User: How does this 82-residue minibinder sit on its target, a phage head-tail adaptor from Desulfovibrio?

Starting design: SYFFNVDENGNVTPDDPDISEADMVALDLIAKVAKRFLERRGITTSARVEAEQDKDGTLILYLYPKSLKKSDKFIYYFRPNQ

Target: MMDISFLLDGPDFCVSFTVLRRAETVDDKGRAGHSEEAQSMTGVVQPAGPRELERLPEGERDRETLSIYTRTPLRVGNVDAGTAADIVVYGGGRYTVSAVETWPGYTRALAQRERPLG

Modelled complex:
Amino acid sequence: MMDISFLLDGPDFCVSFTVLRRAETVDDKGRAGHSEEAQSMTGVVQPAGPRELERLPEGERDRETLSIYTRTPLRVGNVDAGTAADIVVYGGGRYTVSAVETWPGYTRALAQRERPLG
Amino acid sequence: SYFFNVDENGNVTPDDPDISEADMVALDLIAKVAKRFLERRGITTSARVEAEQDKDGTLILYLYPKSLKKSDKFIYYFRPNQ
């Protein structure tokens, strides 16, 4: 197995993108709310290829999808844990993280363009 | 060494049909890096790639764009932390 995670440390291939990370909160009066934190990350970001898209449900493979390699973990949503999926802001678009794979030293993720109005 | 083809859209076809999933994911990253280098040189055609990693972890990429003679290949070295 090749160890190529160090490619993600070089500035020549990585671009910057913003990750919006949302979480449920509870205020002092016990009311539910949401927090959103923006984090700057770097990584290799390109349109997803056909083989990468096979990781998505068949009905979702025609949405504009980014393939992201980064050192920093990204999150898919988990309704039972109250965790919303991370949103990647890149190139003027918003992309919801829909698949994540953890490998030694890096993360590969797929993020799909948000649908307007759902 | 790993031998694979990268098409105009960055899709990888490895020579080894039994390549592991972990290595396939790594080749996808290498292909994205290779495509960025070729694009900087104005090359948008498909290319053949040989990827080799030596004992020190240095990644050596031999890029053979279809638009060029094989003698005009590009060789790039990527070293882990110096």

Model: The binder's first helix lies across target Val44, Tyr69 and Trp103, reaching Phe13 at one end and forming salt bridges with Arg51, Arg55 and Arg108 toward the other. Binder Leu59 and Phe78, on neighboring strands, cover the hydrophobic stretch near the target's N-terminus. All structures and outcomes here are computed predictions, untested by experiment.

User: What does Phe78→Leu do to the binder?

Model: Phe78, on the fifth strand, touches target Phe6, Leu7 and Phe13. Predicted binding is improved, making this design the incumbent, the best so far and the base for further mutations. Leucine keeps the first two contacts, and its smaller size may let its neighbors settle: binder Leu59 now reaches target Phe6.

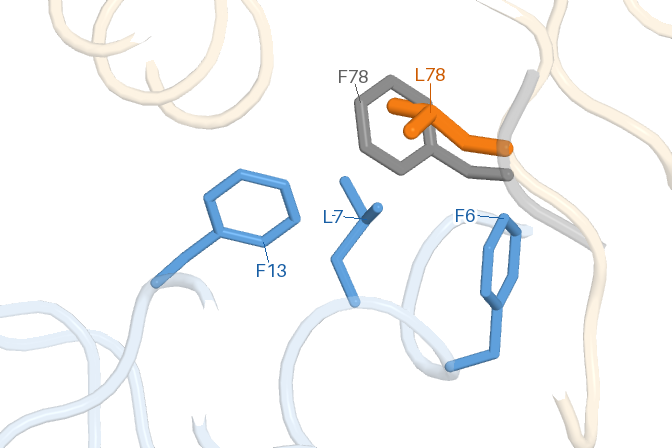
Phe78→Leu beside target Phe6, Leu7 and Phe13, with the old side chain gray, the new orange and target residues blue. Throughout, dashed lines are the polar contacts of just the one model drawn; a bond that most other predictions lack is treated as absent in the text.

User: What about Val25→Met/Pro80→Glu?

Model: Helical Val25 touches target Tyr69, Trp103, Tyr106 and Arg108, while Pro80, in a loop, meets target Phe6. This is expected to be a far weaker binder, so the incumbent stays. Glutamate retains Phe6, but methionine loses both tyrosines, and two salt bridges disappear. Methionine may fit poorly, though either mutation could be responsible.

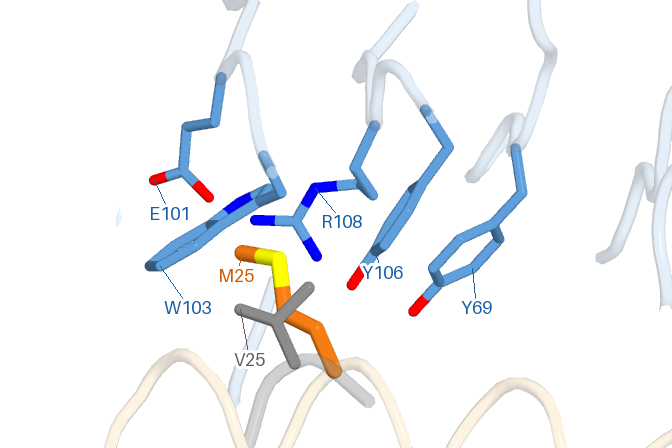
Val25→Met with target Tyr69, Trp103, Tyr106 and Arg108.

User: And Lys32→Ile?

Model: Lys32, midway along the helix, rests on target Val44, Gln46 and Tyr69 and pairs with Glu52. The mutation is expected to enhance affinity and is carried forward. Isoleucine covers the same three residues without the salt bridge, suggesting that nonpolar packing matters more here than charge.

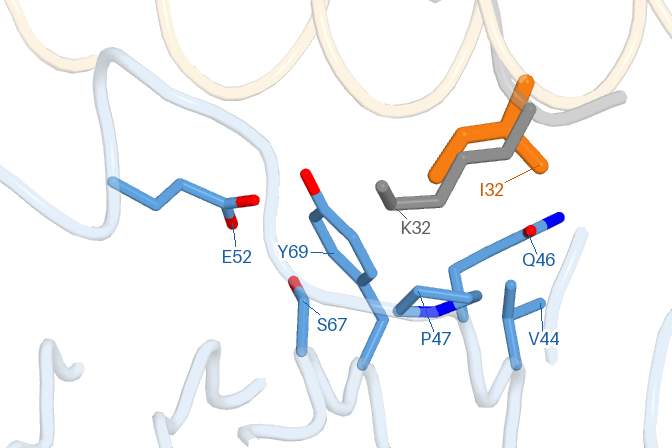
Lys32→Ile with target Val44, Gln46, Glu52 and Tyr69.

User: How does Phe37→Leu fare?

Model: In the incumbent, this helix residue has no persistent target contact. Predicted binding is essentially unchanged, and phenylalanine stays. Leucine touches target Phe13 as binder Leu78 lets go of it, possibly an even trade.

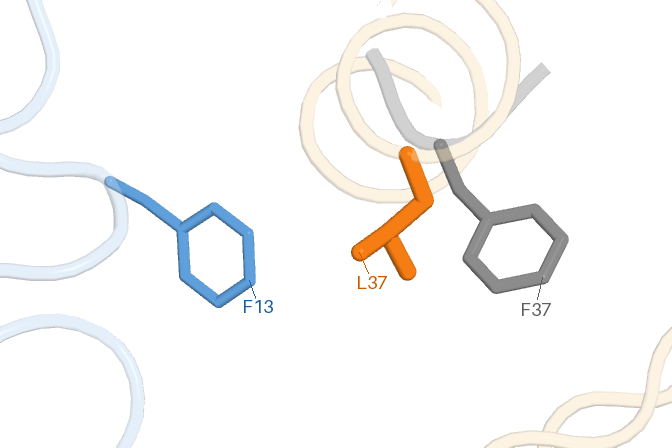
Phe37→Leu beside target Phe13.

User: What happens with Val12→Ala/Arg36→Met?

Model: Val12, on the second strand, grazes target Arg51, and helical Arg36 hydrogen-bonds to the backbone of target Phe13. The design is expected to be a stronger binder and becomes the incumbent. Ala12 makes a backbone hydrogen bond to Arg51, while Met36 lies against Phe13, which binder Phe37 also regains. Methionine's flexible, nonpolar chain suits an aromatic ring, but neither mutation can be credited alone.

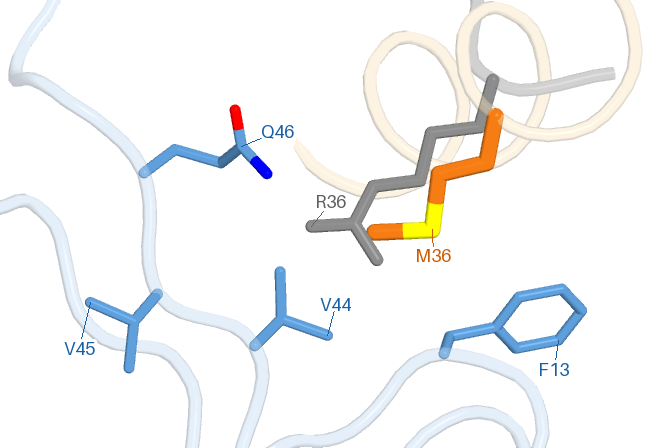
Arg36→Met with target Phe13, Val44, Val45 and Gln46.

User: And Phe37→Gln/Leu78→Ser?

Model: Phe37 now touches target Phe13, and Leu78 covers target Phe6 and Leu7. Predicted binding is reduced, so neither mutation is kept. Both polar replacements only skim those partners, and binder Leu59 loses target Ile4 and Phe6. Lost hydrophobic packing is the likely cost.

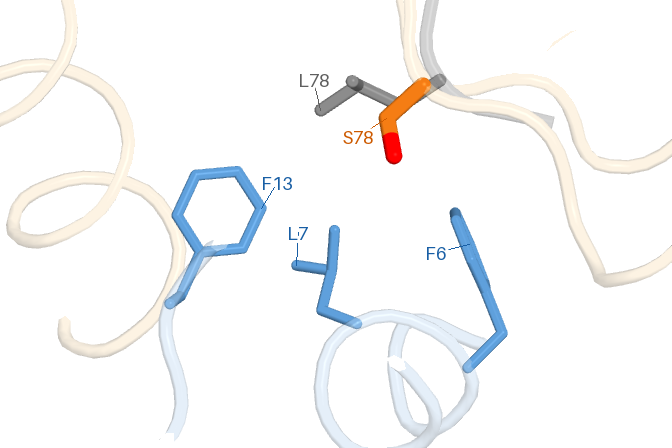
Leu78→Ser with target Phe6, Leu7 and Phe13.

User: What does Gly10→Ala do?

Model: Gly10, on the second strand, has no lasting contact with the target. Predicted binding stays about level, and the incumbent stands. Alanine makes no lasting contact either, which probably explains the indifference.

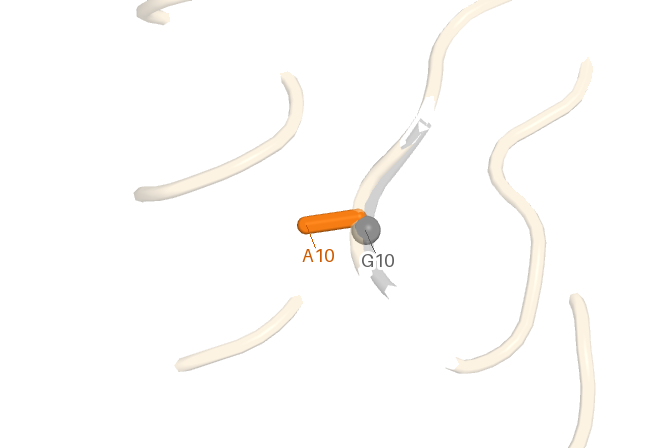
Gly10→Ala, with no target residue near enough to draw.

User: How about Ala22→Glu?

Model: Ala22, early in the helix, meets target Met1 and Trp103. No real change in affinity is expected, so alanine remains. Glutamate keeps both partners and adds target Pro104, so there appears to be room, without a reward for filling it.

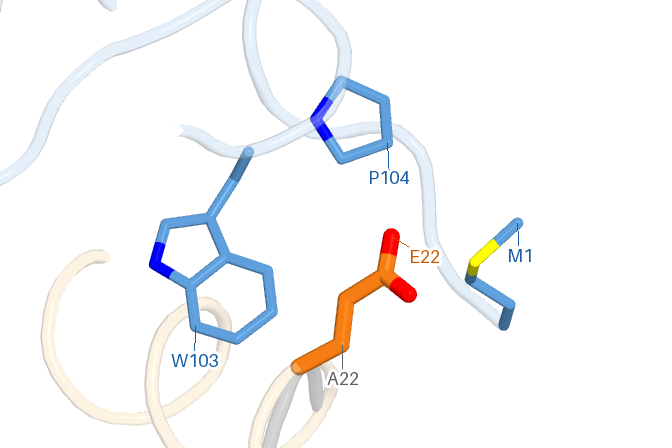
Ala22→Glu with target Met1, Trp103 and Pro104.

User: And Arg79→Lys?

Model: This loop arginine just brushes target Phe6. Predicted binding is about the same, and the mutation is set aside. Lysine preserves both the charge and the glancing contact.

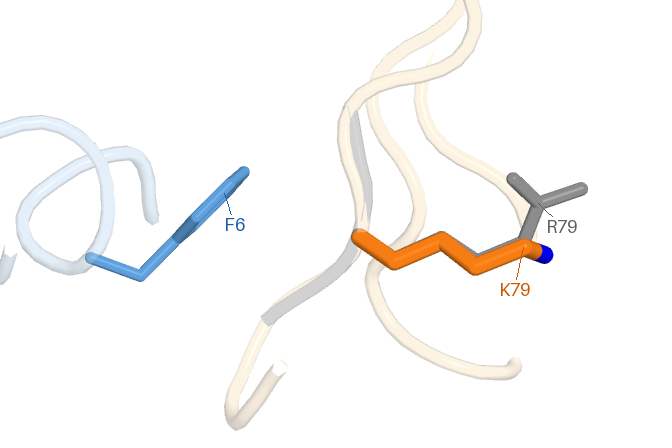
Arg79→Lys beside target Phe6.

User: What comes of Met24→Glu/Arg40→Lys?

Model: On the helix, Met24 leans on target Arg51, and Arg40 hydrogen-bonds to the backbone of target Asp12. The pair leaves predicted binding roughly unchanged and is not adopted. Glu24 gains a salt bridge with Arg51 while Lys40 loses the hydrogen bond. The effects may cancel, or both may be small.

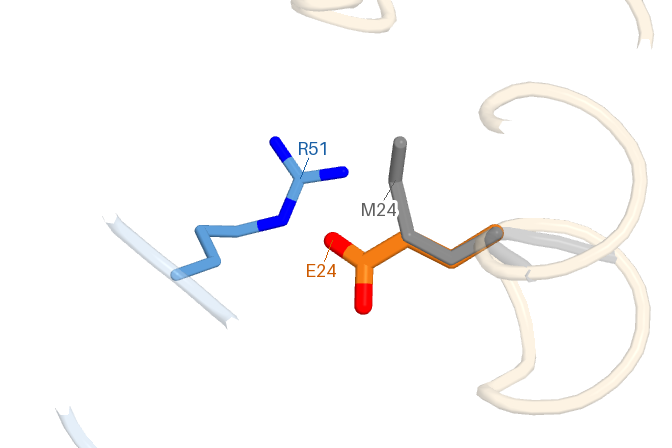
Met24→Glu beside target Arg51.

User: What about Leu29→Ile/Ile32→Ala?

Model: Leu29, central in the helix, touches target Leu7, Leu8, Val44 and Tyr69, and Ile32 covers target Val44, Gln46 and Tyr69. Predicted binding is sharply reduced, and the incumbent holds. Ile29 keeps Tyr69 but otherwise shifts to target Ile4 and Tyr106, while Ala32 retains only Gln46. Together they probably leave the patch around Val44 poorly filled.

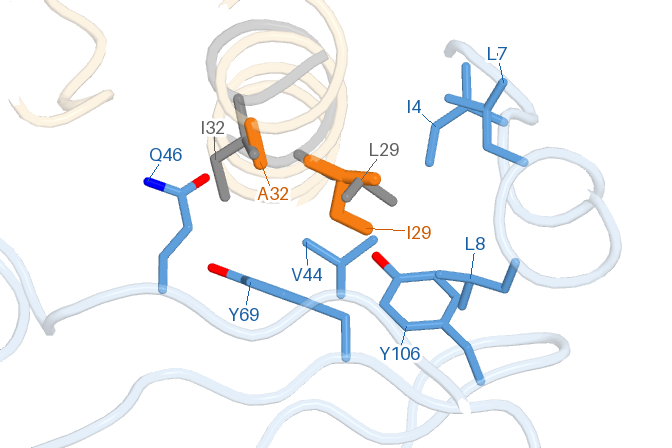
Leu29→Ile/Ile32→Ala with target Leu7, Leu8, Val44, Gln46 and Tyr69.

User: And Ala22→Glu/Arg79→Lys together?

Model: Ala22 contacts target Met1 and Trp103, and Arg79 grazes target Phe6. As with each mutation alone, expected affinity hardly moves, and neither is kept. Glu22 again adds target Pro104, and Lys79 remains peripheral.

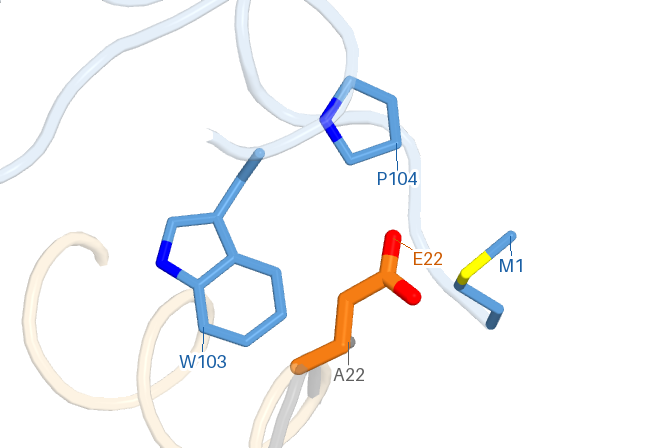
Ala22→Glu beside target Met1, Trp103 and Pro104.

User: How does Val33→Leu fare?

Model: Val33, on the helix, sits against target Phe13. The mutation is expected to reduce affinity greatly, so valine stays. Leucine adds target Leu7, but binder Leu29 loses target Leu8, and binder Ile30 and Leu59 lose target Ile4. The longer side chain may wedge the surrounding surfaces apart.

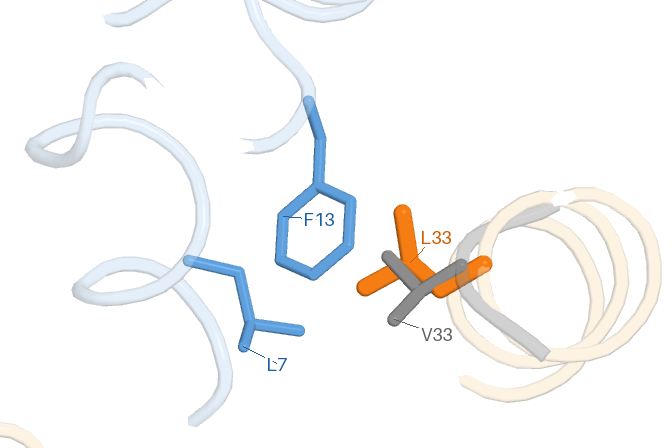
Val33→Leu with target Leu7 and Phe13.

User: What does Glu21→Asp do?

Model: Near the helix's start, Glu21 pairs with target Arg55, touches Trp103 and lies close to the like-charged Glu101. Predicted binding is effectively unchanged, leaving the incumbent in place. The shorter aspartate loses the salt bridge and scarcely reaches Trp103, perhaps offset by less repulsion from Glu101.

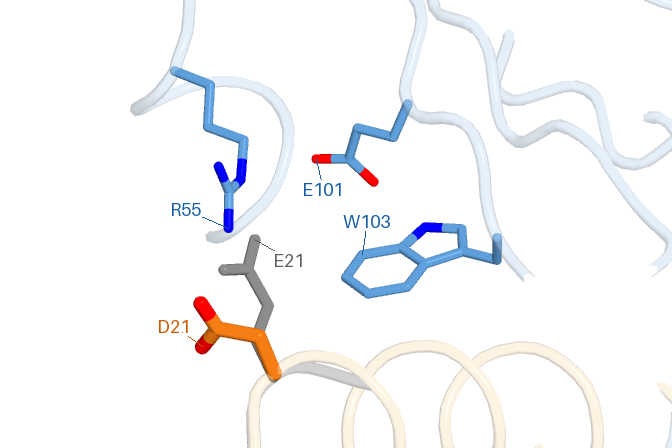
Glu21→Asp with target Arg55, Glu101 and Trp103.

User: And Asp28→Met/Leu78→Tyr?

Model: Helical Asp28 forms salt bridges with target Arg51 and Arg108, while Leu78 rests on target Phe6 and Leu7. A weaker binder is expected, and the design is dropped. Met28 touches both arginines without pairing with their charges. Tyr78 adds target Phe13 and a hydrogen bond to target Asp12. The lost salt bridges may be to blame, but so may the ring, since leucine also outperforms phenylalanine here.

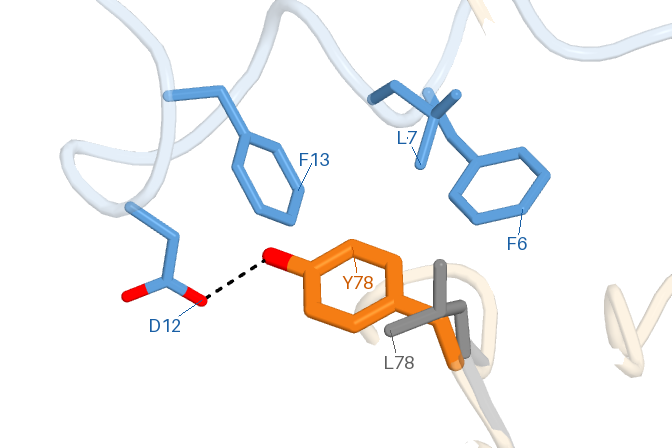
Leu78→Tyr with target Phe6, Leu7, Asp12 and Phe13.

User: What about Asp28→Glu?

Model: Asp28 bridges target Arg51 and Arg108. Predicted binding holds about steady, and aspartate is retained. Glutamate keeps both salt bridges, suggesting that the site accommodates an acid of either length.

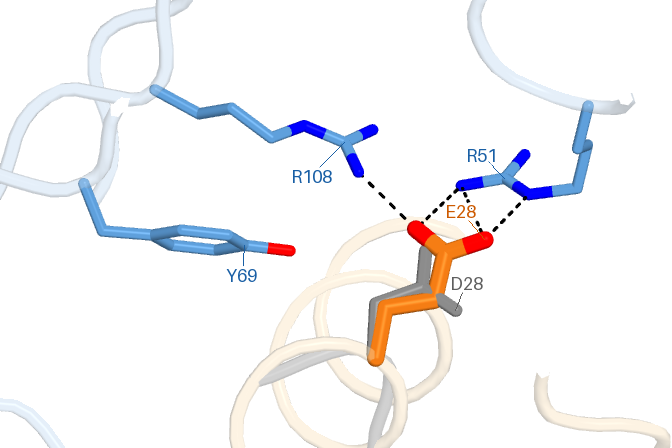
Asp28→Glu with target Arg51, Tyr69 and Arg108.

User: What happens with Leu29→His?

Model: Leu29 nestles among target Leu7, Leu8, Val44 and Tyr69. This design is expected to be a much weaker binder and is not kept. Histidine trades Val44 for target Ile4, and its flat, polar ring probably suits these nonpolar surroundings poorly. The Ile29 design also loses Val44, so shape may matter alongside polarity.

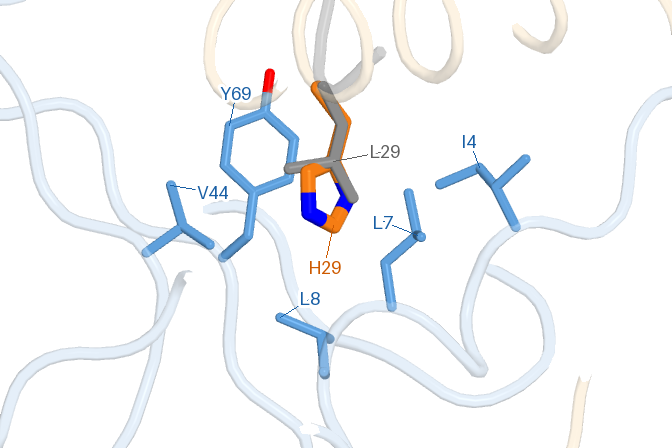
Leu29→His with target Ile4, Leu7, Leu8, Val44 and Tyr69.

User: And Phe37→Asn?

Model: Phe37 lies against target Phe13. Predicted binding shows little change, so the incumbent remains. Asparagine hardly reaches Phe13, suggesting that this contact is dispensable. That points to Leu78→Ser as the likelier culprit in Phe37→Gln/Leu78→Ser, without proving it.

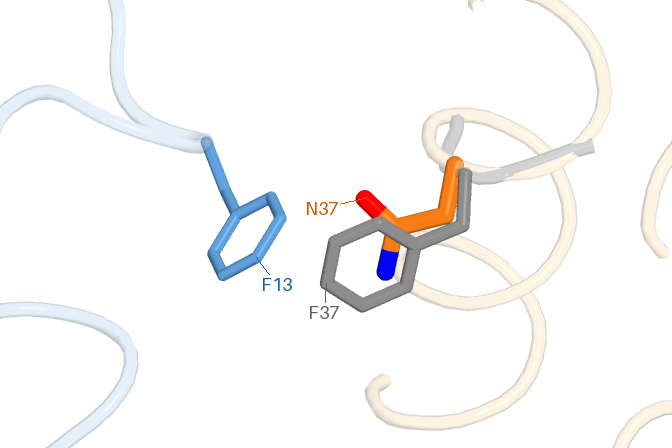
Phe37→Asn beside target Phe13.

User: How about Ala26→Leu/Met36→Val?

Model: Both sit on the helix, Ala26 against target Ile4 and Met36 against target Phe13. A large loss of affinity is predicted, and neither is adopted. Val36 keeps Phe13 and Leu26 adds target Met2, but binder Ala22, Leu29 and Ile30 lose target Met1, Leu8 and Met2, respectively. Crowding by Leu26 is plausible, though Val36 may contribute.

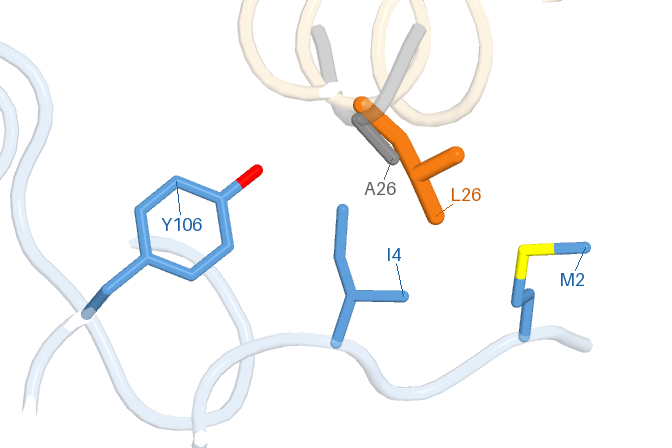
Ala26→Leu with target Met2, Ile4 and Tyr106.

User: Which design ranks best overall?

Model: The one carrying Val12→Ala/Lys32→Ile/Arg36→Met/Phe78→Leu. It is expected to be a far stronger binder than the start, and its interface is predicted with confidence.

Final design: SYFFNVDENGNATPDDPDISEADMVALDLIAIVAKMFLERRGITTSARVEAEQDKDGTLILYLYPKSLKKSDKFIYYLRPNQ

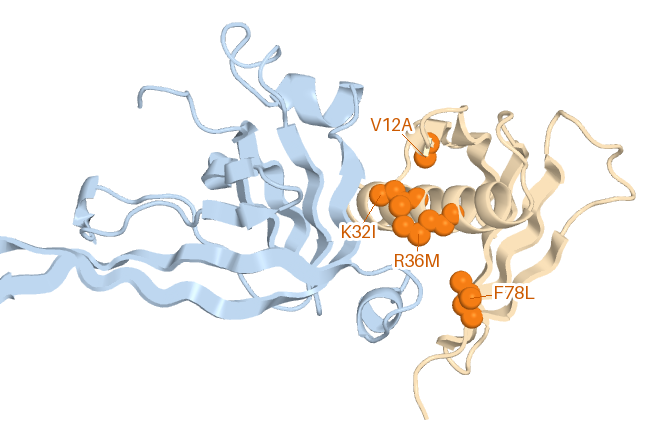
The final complex, with the target pale blue, the binder pale orange and side chains that differ from the start as orange spheres.

User: What does this target want from a binder?

Model: The predictions favor a closely fitted, nonpolar helix face. Binder Leu29 and Ile32 cover target Val44 and Tyr69, while binder Val33 and Met36 meet target Phe13, though Met36 is supported only in combination with Ala12. At binder position 78, leucine is preferred to phenylalanine against target Phe6 and Leu7. Either acid at binder position 28 suits target Arg51 and Arg108.

The predictions argue against histidine at binder position 29 and the bulkier leucine at 33. Less certainly, because the mutations come in pairs, they favor keeping 25 and 26 small, and avoiding isoleucine at 29, alanine at 32, loss of charge at 28, and serine or tyrosine at 78. Binder positions 10, 21, 22, 24, 37, 40 and 79 tolerate the substitutions tried. Preserving the fit of the hydrophobic center appears to count for more than adding contacts around it.